# Reading a Designed Interface: A Minibinder on a PadR Family Transcriptional Regulator

The target is a PadR family transcriptional regulator from Bacillota, and the binder is a 73-residue minibinder.

Target sequence: MDTQLKKGTLELCILGLLSHRDWYGYELTQELNKGLQVKDATVYLILQRIEKAGVVEAYVKTIDTATKVRKYYRLTDFGKLKLQSLVEEWENLGSIITNCIEKGEIIHD
Starting binder sequence: SELLERAFDLVKEERDKLDIDEIHEIFNALTDIIVGLEDGDDDAALASYRAAQRRMKPSVFEIMRSSLERALQ

The two are predicted to dock like this:
């Protein structure tokens, strides 16, 4: 898979998961790896980037007598708009691919 | 980044000394530190490093610190 296509797909999946609930980073990496075969470093880098961009926000919970912390992510209102934009791009790409497979041509909507 | 991937791999070499939550605590800290360094924002990197030092169990912090040091070499 092309590196840029892989990045766009991974970000879309991350935002899609966050649209349903808040996630702690470990849980998110485990869920993504059910289908995407991604490096932990790639996921953490994307999370840092989208947090800095205001697409997600993070908060910390302490566990076990305050000796361990979990960094949770939640989708922001701006992040919901970004997700919708990515979904639209993905759906358009899917339609184009389907037409290639089924009709042997590019169809411009 | 290659630096972040190398640092994560070095942490995984020590996984027998860490539980899952501790590994991902280190991953969060390394990401903030290394992104700060790669962005040329030394103040942000140092702040992240010191925050990790204050919050982590000393044995966990030492693994993160050693992994970062080795990755930078």
């Amino acid at each position: 898979m092309d590196t840029q296509l892989k990045k766009g797909t991974l970000e879309l999946c991350i935002l899609g998961l966050l649209s349903h609930r808040d996630w702690y980073g470990y849980e998110l990496t485990q869920e993504l790896n059910k289908g995407l075969q991604v490096k932990d470093a790639t996921v953490y880098l994307i999370l840092q980037r989208i947090e800095k961009a205001g697409v997600v926000e993070a908060y910390v919970k302490t566990i076990d007598t305050a000796t361990k912390v979990r960094k949770y992510y939640r989708l922001t209102d701006f992040g919901k708009l970004k997700l919708q934009s990515l979904v639209e791009e993905w759906e358009n790409l899917g339609s184009i691919i389907t037409n290639c497979i089924e009709k042997g041509e590019i169809i411009h909507d | 980044s290659e630096l972040l991937e190398r640092a994560f791999d070095l942490v995984k070499e020590e996984r027998d000394k860490l539980d899952i939550d501790e590994i991902h605590e280190i991953f969060n800290a390394l990401t903030d530190i290394i992104v700060g360094l790669e962005d040329g924002d030394d103040d942000a990197a140092l702040a992240s490093y010191r925050a990790a030092q204050r919050r982590m169990k000393p044995s966990v912090f030492e693994i993160m610190r050693s992994s970062l040091e080795r990755a930078l070499q």

The site on the target combines helices, strands and loops. Its helices offer Tyr26, Asp40, Ala41, Tyr44, Leu45 and Gln48, its strands Val69, Arg70, Lys71 and Tyr73, and its loops Tyr24, Lys39, Ile63, Thr67 and Lys68. It is therefore rich in tyrosine rings and positive charge, with a few small nonpolar patches.

The starting binder meets this site mainly with its first two helices. On helix 1, binder Leu4 and Phe8 lie against target Ala41, and Glu5 pairs with Lys39. On helix 2, binder His24, Phe27 and Thr31 gather around target Tyr44, while Asp21 pairs with Arg70. Binder Asp19, in the loop between the helices, pairs with Lys68.

Models generated these interfaces, and the effects on binding are predictions scored from them; nothing here is measured. Each variant is compared with the incumbent, the best design so far.

## Arginine 15 to lysine, asparagine 28 to glycine

Problem: Binder residue 15 is on helix 1 and residue 28 on helix 2. What happens when arginine 15 becomes lysine and asparagine 28 becomes glycine?

Solution: Predicted affinity rises, and the variant becomes the incumbent. Neither arginine nor lysine at 15 holds a steady target contact. Asparagine 28 rests against target Tyr44 and Lys71, whereas glycine only grazes Tyr44. The contacts do not explain the gain, and the two mutations are not separated.

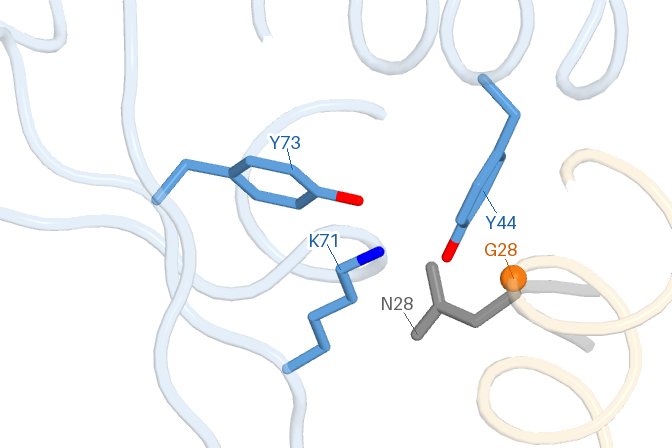
Close-up of asparagine 28 to glycine near target Tyr44, Lys71 and Tyr73, with the old side chain gray, the new one orange and the target's residues blue. In every panel, a dashed line is a polar contact in that particular model; the text counts only contacts that most of the models share.

## Glutamate 25 to glutamine, threonine 31 to leucine, valine 35 to threonine

Problem: These three positions run along binder helix 2. Can it take glutamate 25 to glutamine, threonine 31 to leucine and valine 35 to threonine together?

Solution: Predicted affinity falls sharply, so the incumbent stays. In the incumbent, Glu25 touches target Val69, Thr31 touches Tyr44 and Gln48, and Val35 touches Gln48. The model finds no reliable placement for the variant, so its new contacts cannot be read and no single mutation can be blamed.

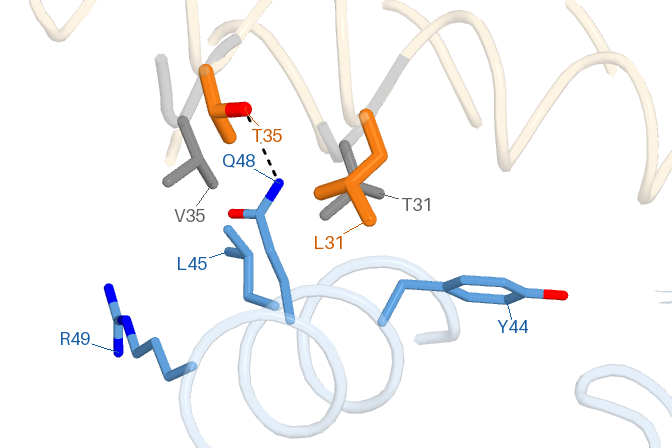
Close-up of threonine 31 to leucine and valine 35 to threonine, with target Tyr44, Leu45, Gln48 and Arg49.

## Histidine 24 to isoleucine, valine 35 to alanine, aspartate 39 to asparagine

Problem: All three residues are again on binder helix 2. How does the interface respond to histidine 24 to isoleucine, valine 35 to alanine and aspartate 39 to asparagine?

Solution: There is a large drop in predicted affinity, and the incumbent is kept. His24 had packed among target Tyr24, Tyr26 and Tyr44, with a hydrogen bond to Tyr44. Val35 had touched Gln48, and Asp39 had paired with Arg49 and Lys52. The variant has no dependable pose. Isoleucine cannot replace histidine's hydrogen bond, which may contribute, but the three changes remain entangled.

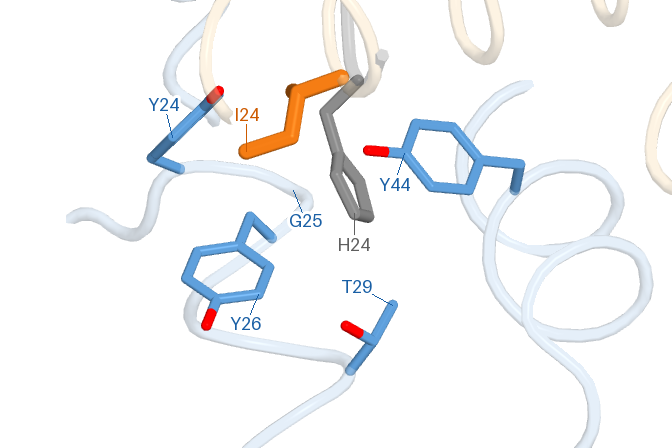
Close-up of histidine 24 to isoleucine, the variant laid onto the earlier design's pose, with target Tyr24, Gly25, Tyr26, Thr29 and Tyr44.

## Isoleucine 20 to aspartate

Problem: Residue 20 opens binder helix 2. What does swapping a greasy side chain for a charged one do here, as isoleucine 20 to aspartate?

Solution: Predicted affinity is essentially unchanged, and the incumbent remains. Isoleucine lies against target Tyr26; aspartate does too, and adds a hydrogen bond to it. Elsewhere, binder Glu5 gains contact with Lys39, while Asp21 leaves Ile63, Glu25 leaves Val69 and Asp32 loses its salt bridge with Lys71. Tyrosine has both a ring and a hydroxyl, which probably lets it accept either kind of neighbor.

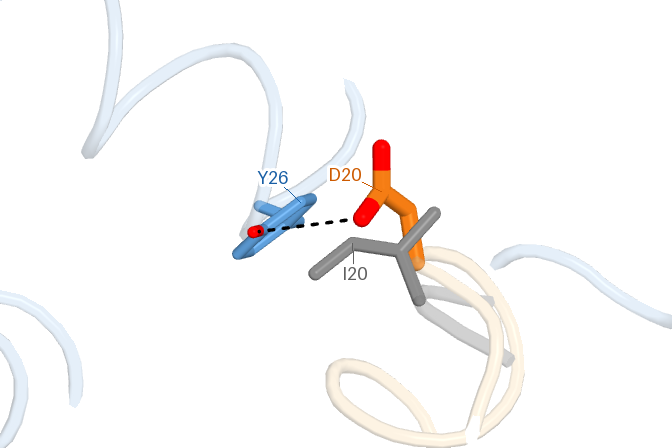
Close-up of isoleucine 20 to aspartate beside target Tyr26.

## Leucine 4 to isoleucine, aspartate 21 to glycine

Problem: One mutation, leucine 4 to isoleucine, is on binder helix 1; the other, aspartate 21 to glycine, is near the start of helix 2. What is their joint effect?

Solution: Predicted affinity falls a long way, leaving the incumbent in place. Isoleucine 4 keeps the contact with target Ala41. Aspartate 21 had bonded to Tyr24, touched Ile63 and paired with Arg70; glycine merely skims Tyr24 and Arg70. Binder Glu25 gains a hydrogen bond to the backbone of Lys71 but leaves Val69. Losing the negative charge that faces Arg70 is a likely contributor, though the pair is not tested apart.

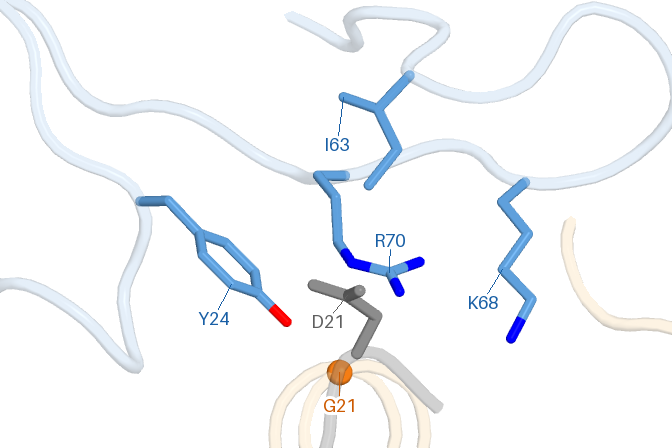
Close-up of aspartate 21 to glycine, with target Tyr24, Ile63, Lys68 and Arg70.

## Isoleucine 20 to methionine, histidine 24 to valine

Problem: Both positions are on binder helix 2, one turn apart. Do isoleucine 20 to methionine and histidine 24 to valine suit the tyrosines opposite?

Solution: Predicted affinity falls, and the incumbent holds. Methionine 20 still covers target Tyr26. Valine 24 stays against Tyr24 and Tyr26 but loses both the contact and the hydrogen bond with Tyr44. Binder Glu5 gains contact with Lys39, while Asp21 loses Ile63, Glu25 loses Val69 and Asp32 loses Lys71. Valine has no polar group to offer Tyr44, which plausibly matters, although methionine came with it.

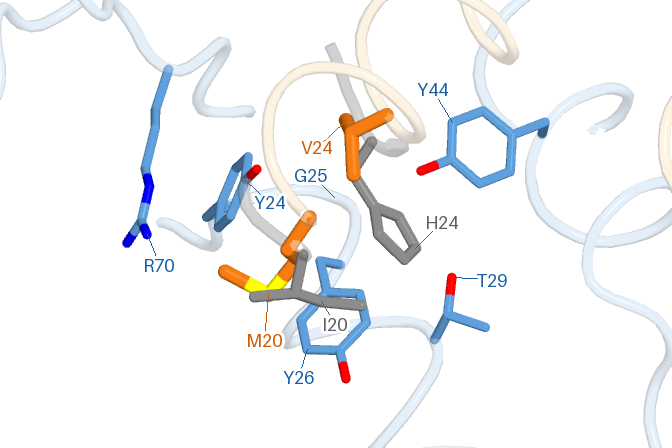
Close-up of histidine 24 to valine and isoleucine 20 to methionine, with target Tyr24, Gly25, Tyr26, Thr29, Tyr44 and Arg70.

## Glutamate 5 to methionine, aspartate 19 to glutamate, threonine 31 to aspartate

Problem: These mutations are spread over binder helix 1, the following loop and helix 2. What follows from glutamate 5 to methionine, aspartate 19 to glutamate and threonine 31 to aspartate?

Solution: The result is a steep fall in predicted affinity, with no change of incumbent. Glu5 had paired with target Lys39, Asp19 with Lys68, and Thr31 had rested on Tyr44 and Gln48. No trustworthy pose emerges for the variant. Glutamate 19 keeps its predecessor's charge, so it looks the mildest change chemically, but the loss cannot be divided among the three.

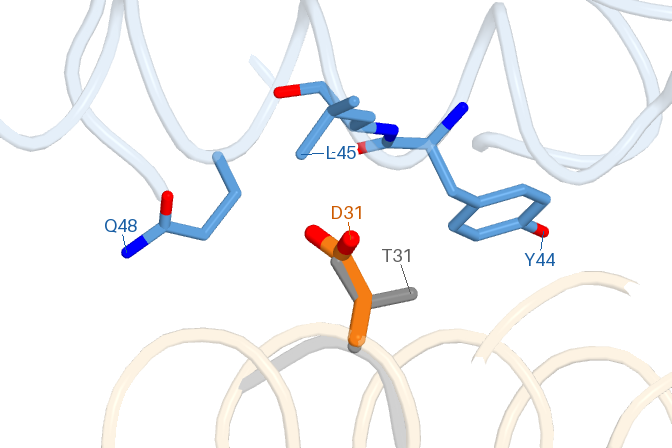
Close-up of threonine 31 to aspartate, the variant laid onto the earlier design's pose, with target Tyr44, Leu45 and Gln48.

## Glutamate 5 to asparagine, aspartate 21 to asparagine, phenylalanine 27 to tyrosine

Problem: Two acids become amides and one ring gains a hydroxyl: glutamate 5 to asparagine on binder helix 1, then aspartate 21 to asparagine and phenylalanine 27 to tyrosine on helix 2. Where does that leave the interface?

Solution: Predicted affinity drops heavily, and the incumbent survives. Asparagine 5 loses the salt bridge with target Lys39 and is only loosely near it and Ala41. Asparagine 21 keeps the hydrogen bond to Tyr24 but loses Ile63 and the salt bridge with Arg70. Tyrosine 27 retains Asp40 and Tyr44. Binder Glu25 also leaves Val69, and Asp32 loses Lys71. A neutral residue 21 cannot pair with Arg70, a probable part of the cost, but the mutations are not isolated.

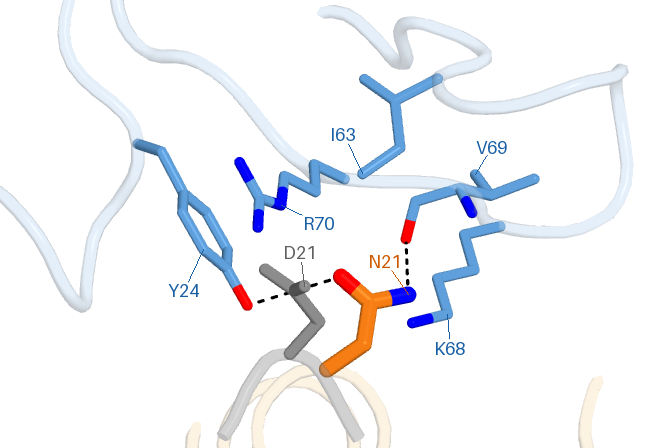
Close-up of aspartate 21 to asparagine, with target Tyr24, Ile63, Lys68, Val69 and Arg70.

## Serine 1 to aspartate, glutamate 22 to aspartate, histidine 24 to aspartate, threonine 31 to leucine

Problem: Three new aspartates arrive with one leucine: serine 1 to aspartate at the binder's start, then glutamate 22 to aspartate, histidine 24 to aspartate and threonine 31 to leucine on helix 2. How do they fare as a set?

Solution: Predicted affinity rises, giving a new incumbent. Aspartate 1 packs against target Leu45, which serine scarcely reached, and residue 22 has no steady contact either way. Aspartate 24 stays by Tyr24 and Tyr26, keeps a hydrogen bond to Tyr44 and adds one to the backbone of Tyr26. Leucine 31 keeps Tyr44 and Gln48 and adds Leu45.

Binder Leu4 also reaches Leu45, and Ile23 and Phe27 reach Tyr26. In exchange, Asp21 loses its bond to Tyr24, and the salt bridges from Asp32 to Lys71 and Asp39 to Lys52 disappear. Nonpolar leucine plausibly suits Leu45, but the credit belongs to the set.

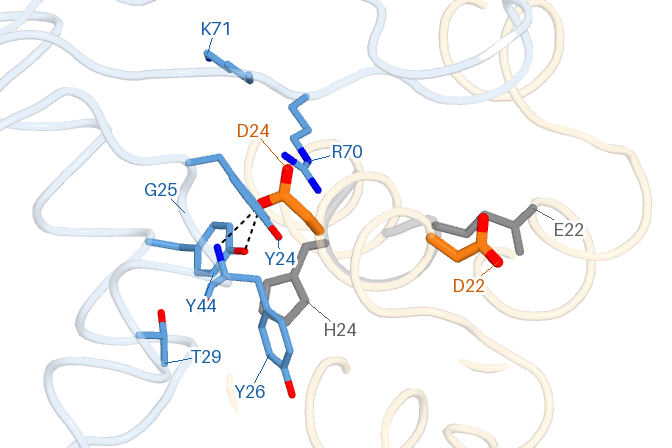
Close-up of histidine 24 to aspartate and glutamate 22 to aspartate, with target Tyr24, Gly25, Tyr26, Thr29, Tyr44, Arg70 and Lys71.

## Isoleucine 23 to glutamine

Problem: Residue 23 is on binder helix 2. Can a polar side chain do its job, as isoleucine 23 to glutamine?

Solution: Predicted affinity falls, so the incumbent stands. Isoleucine packs against target Tyr26, but glutamine hardly meets it, and binder Phe27 loses its own contact with that tyrosine. With only one mutation in play, the loss belongs to it. Glutamine's polarity probably makes it a poorer partner for the ring.

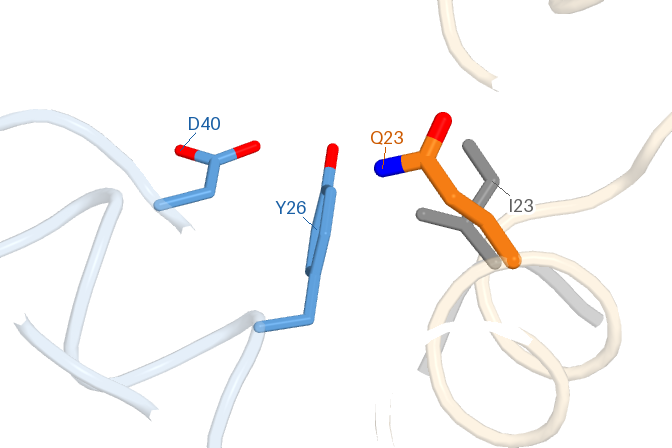
Close-up of isoleucine 23 to glutamine, with target Tyr26 and Asp40.

## Leucine 4 to isoleucine, aspartate 19 to phenylalanine, glutamate 25 to glutamine

Problem: Leucine 4 to isoleucine is on binder helix 1, aspartate 19 to phenylalanine in the loop and glutamate 25 to glutamine on helix 2. What do they do together?

Solution: Predicted affinity falls, and the incumbent is retained. Isoleucine 4 keeps target Ala41 and Leu45. Phenylalanine 19 gives up the salt bridge with Lys68 and finds no steady partner. Glutamine 25 stays only marginally near Val69, as glutamate was, and comes near Thr67. Binder Asp32 gains a hydrogen bond to Gln48. The contacts do not show which mutation costs most.

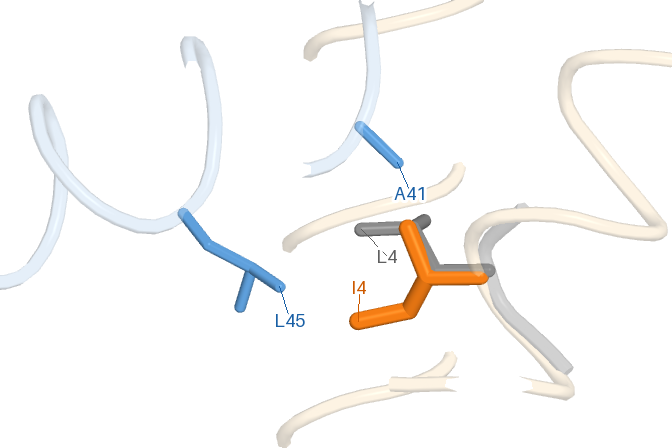
Close-up of leucine 4 to isoleucine, with target Ala41 and Leu45.

## Aspartate 19 to asparagine, phenylalanine 27 to tyrosine, leucine 31 to tyrosine

Problem: The loop loses a charge through aspartate 19 to asparagine, while binder helix 2 takes phenylalanine 27 to tyrosine and leucine 31 to tyrosine. Does the site accept them?

Solution: Predicted affinity falls far, and the incumbent carries on. Asp19 had paired with target Lys68, Phe27 had packed on Tyr26, Asp40 and Tyr44, and Leu31 had covered Tyr44, Leu45 and Gln48. The variant yields no pose worth reading. Tyrosine is larger and more polar than leucine, so residue 31 may be a poor fit, but that remains a guess within a triple change.

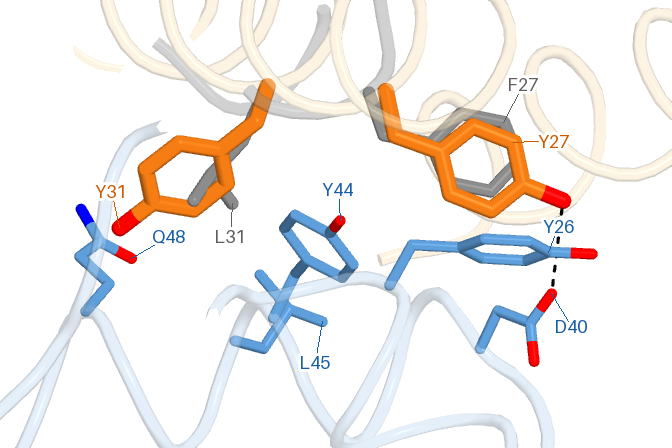
Close-up of phenylalanine 27 to tyrosine and leucine 31 to tyrosine, with target Tyr26, Asp40, Tyr44, Leu45 and Gln48.

## Glycine 28 to asparagine

Problem: The incumbent carries glycine at position 28 of binder helix 2. What does glycine 28 to asparagine, a return to the starting residue, do now?

Solution: Predicted affinity rises, and the incumbent changes. Glycine only brushes target Tyr44, while asparagine packs against Lys71, probably because it has a side chain to reach with. The opposite swap accompanied a gain earlier, but lysine 15 arrived with it and the surrounding binder residues have since changed. The value of residue 28 may depend on its neighbors.

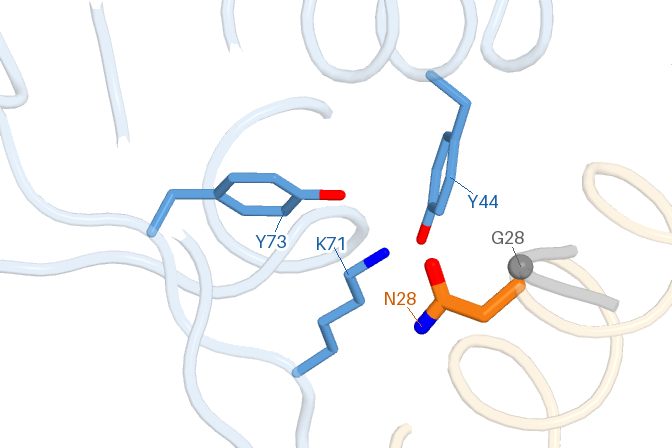
Close-up of glycine 28 to asparagine, with target Tyr44, Lys71 and Tyr73.

## Glutamate 5 to glutamine

Problem: On binder helix 1, how much does the charge at residue 5 matter, tested by glutamate 5 to glutamine?

Solution: Predicted affinity barely moves, and the incumbent stays. Both residues pack on target Lys39 and Ala41, and glutamine adds hydrogen bonds to the backbone of Asp40 and Ala41. These new bonds may offset the lost charge.

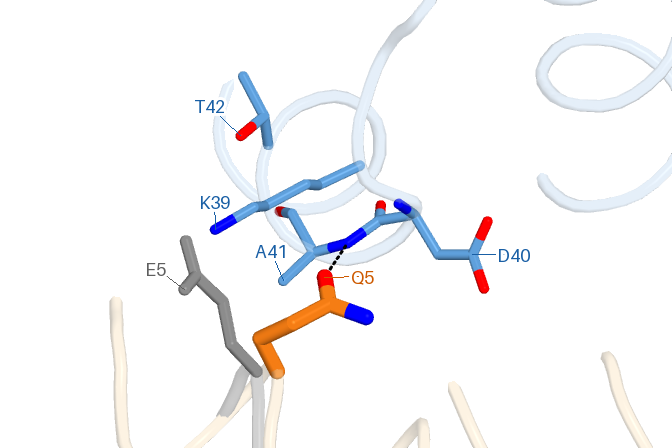
Close-up of glutamate 5 to glutamine, with target Lys39, Asp40, Ala41 and Thr42.

## Isoleucine 20 to proline, phenylalanine 27 to tyrosine, valine 35 to threonine

Problem: Binder helix 2 changes at its first residue, middle and far part: isoleucine 20 to proline, phenylalanine 27 to tyrosine and valine 35 to threonine. What is the combined result?

Solution: Predicted affinity rises, and this variant takes over as the incumbent. Proline 20 keeps the contact with target Tyr26. Tyrosine 27 keeps Tyr26, Asp40 and Tyr44 and adds a hydrogen bond to Asp40. Threonine 35 still touches Gln48 and now bonds to it as well. The added hydroxyls likely help by giving polar target residues a partner, though the three mutations are not separated.

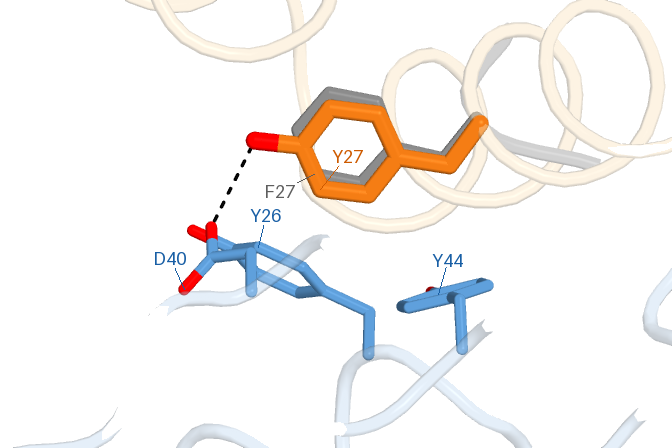
Close-up of phenylalanine 27 to tyrosine, with target Tyr26, Asp40 and Tyr44.

## Phenylalanine 8 to tryptophan, proline 20 to aspartate, asparagine 28 to tryptophan

Problem: Two large rings enter, phenylalanine 8 to tryptophan on binder helix 1 and asparagine 28 to tryptophan on helix 2, along with proline 20 to aspartate. Is there room?

Solution: Predicted affinity falls steeply, and the incumbent is unchanged. Phe8 had packed on target Asp40, Ala41 and Tyr44, Pro20 on Tyr26, and Asn28 on Lys71. No credible pose results. Tryptophan is bulkier than either residue it replaces, so crowding is possible, but the contacts cannot confirm it.

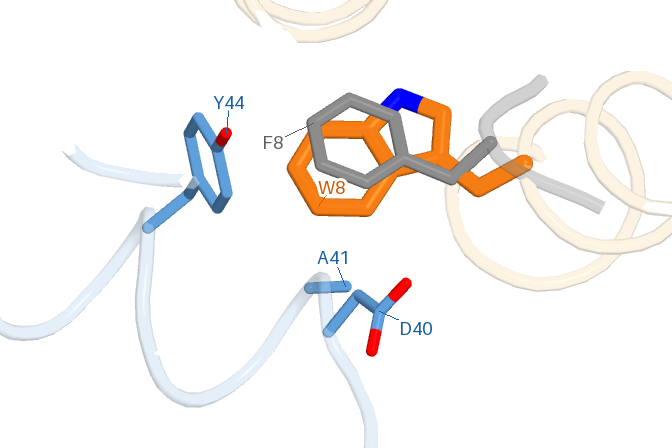
Close-up of phenylalanine 8 to tryptophan, with target Asp40, Ala41 and Tyr44.

## Aspartate 1 to leucine, glutamate 25 to lysine

Problem: Aspartate 1 to leucine alters the binder's first residue, and glutamate 25 to lysine reverses a charge on helix 2. What comes of the pair?

Solution: Predicted affinity falls, and the incumbent persists. Leucine 1 packs on target Ala41, where aspartate had only approached Leu45. Lysine 25 loses glutamate's packing on Val69 and its hydrogen bond to that residue's backbone, and lingers loosely by Thr67 and Val69. Binder Asp21 gains a salt bridge with Lys68 but leaves Ile63, and Asn28 leaves Lys71. A positive charge is probably unwelcome so near Lys68 and Arg70, though leucine 1 shares the test.

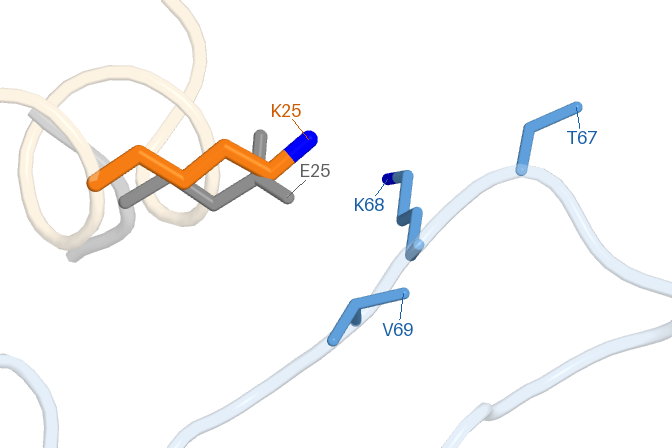
Close-up of glutamate 25 to lysine, with target Thr67, Lys68 and Val69.

## Aspartate 19 to isoleucine

Problem: In the binder's loop, is the charge at residue 19 needed, as tested by aspartate 19 to isoleucine?

Solution: Predicted affinity stays about level, so the incumbent remains. Aspartate forms a salt bridge with target Lys68; isoleucine packs against the same lysine instead. Binder Asp21 also touches Lys68 but leaves Ile63, and Glu25 leaves Val69. Contact with the nonpolar part of the lysine chain may make up for the missing charge.

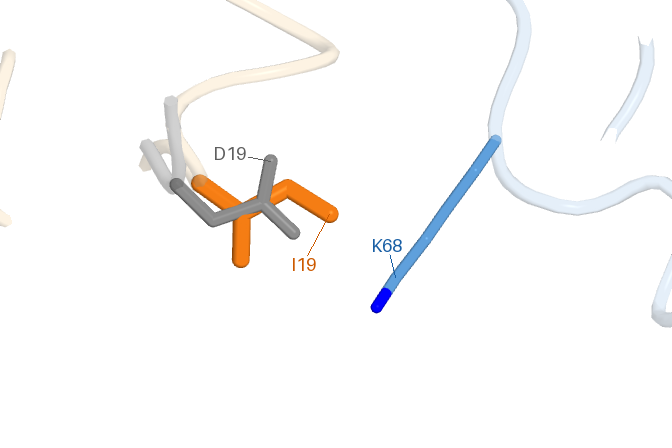
Close-up of aspartate 19 to isoleucine beside target Lys68.

## The best design

The overall best is the variant that brought in proline 20, tyrosine 27 and threonine 35, on top of the mutations carried before it. Its predicted affinity is far above the starting design's, and its modelled interface is confident.

Best binder sequence: DELLERAFDLVKEEKDKLDPDDIDEIYNALLDIITGLEDGDDDAALASYRAAQRRMKPSVFEIMRSSLERALQ

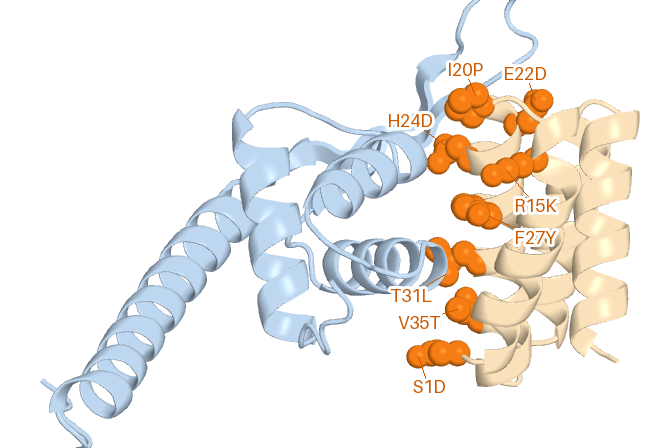
The whole final complex, target pale blue and binder pale orange, with the side chains that differ from the start as orange spheres.

## What this target wants from a binder

The predictions favor a nonpolar side chain at binder 23 against target Tyr26; this is the clearest lesson, because glutamine was tested there alone. Leu4 and Phe8 cover the patch around Ala41, and every set that altered either one fell, though never in isolation.

At binder 24, the predictions favor a side chain that can hydrogen-bond to Tyr44. Aspartate came with a gain, while isoleucine and valine came with losses, always in company. Acids at 21, facing Arg70, and at 25, beside Val69, also look worth keeping, with the same caution.

Some positions depend on their surroundings. Leucine 31, tyrosine 27 and threonine 35 each appear in both failed and successful sets, so none is good or bad on its own evidence. Asparagine 28 helps in the later background. Positions 5, 19 and 20 are more forgiving: glutamine, isoleucine and aspartate respectively, each tried alone, leave predicted affinity about level.

What to avoid, as far as the predictions go, is a polar residue at 23, a positive charge at 25, the loss of the acid at 21, and several simultaneous changes to side chains that already hold the site.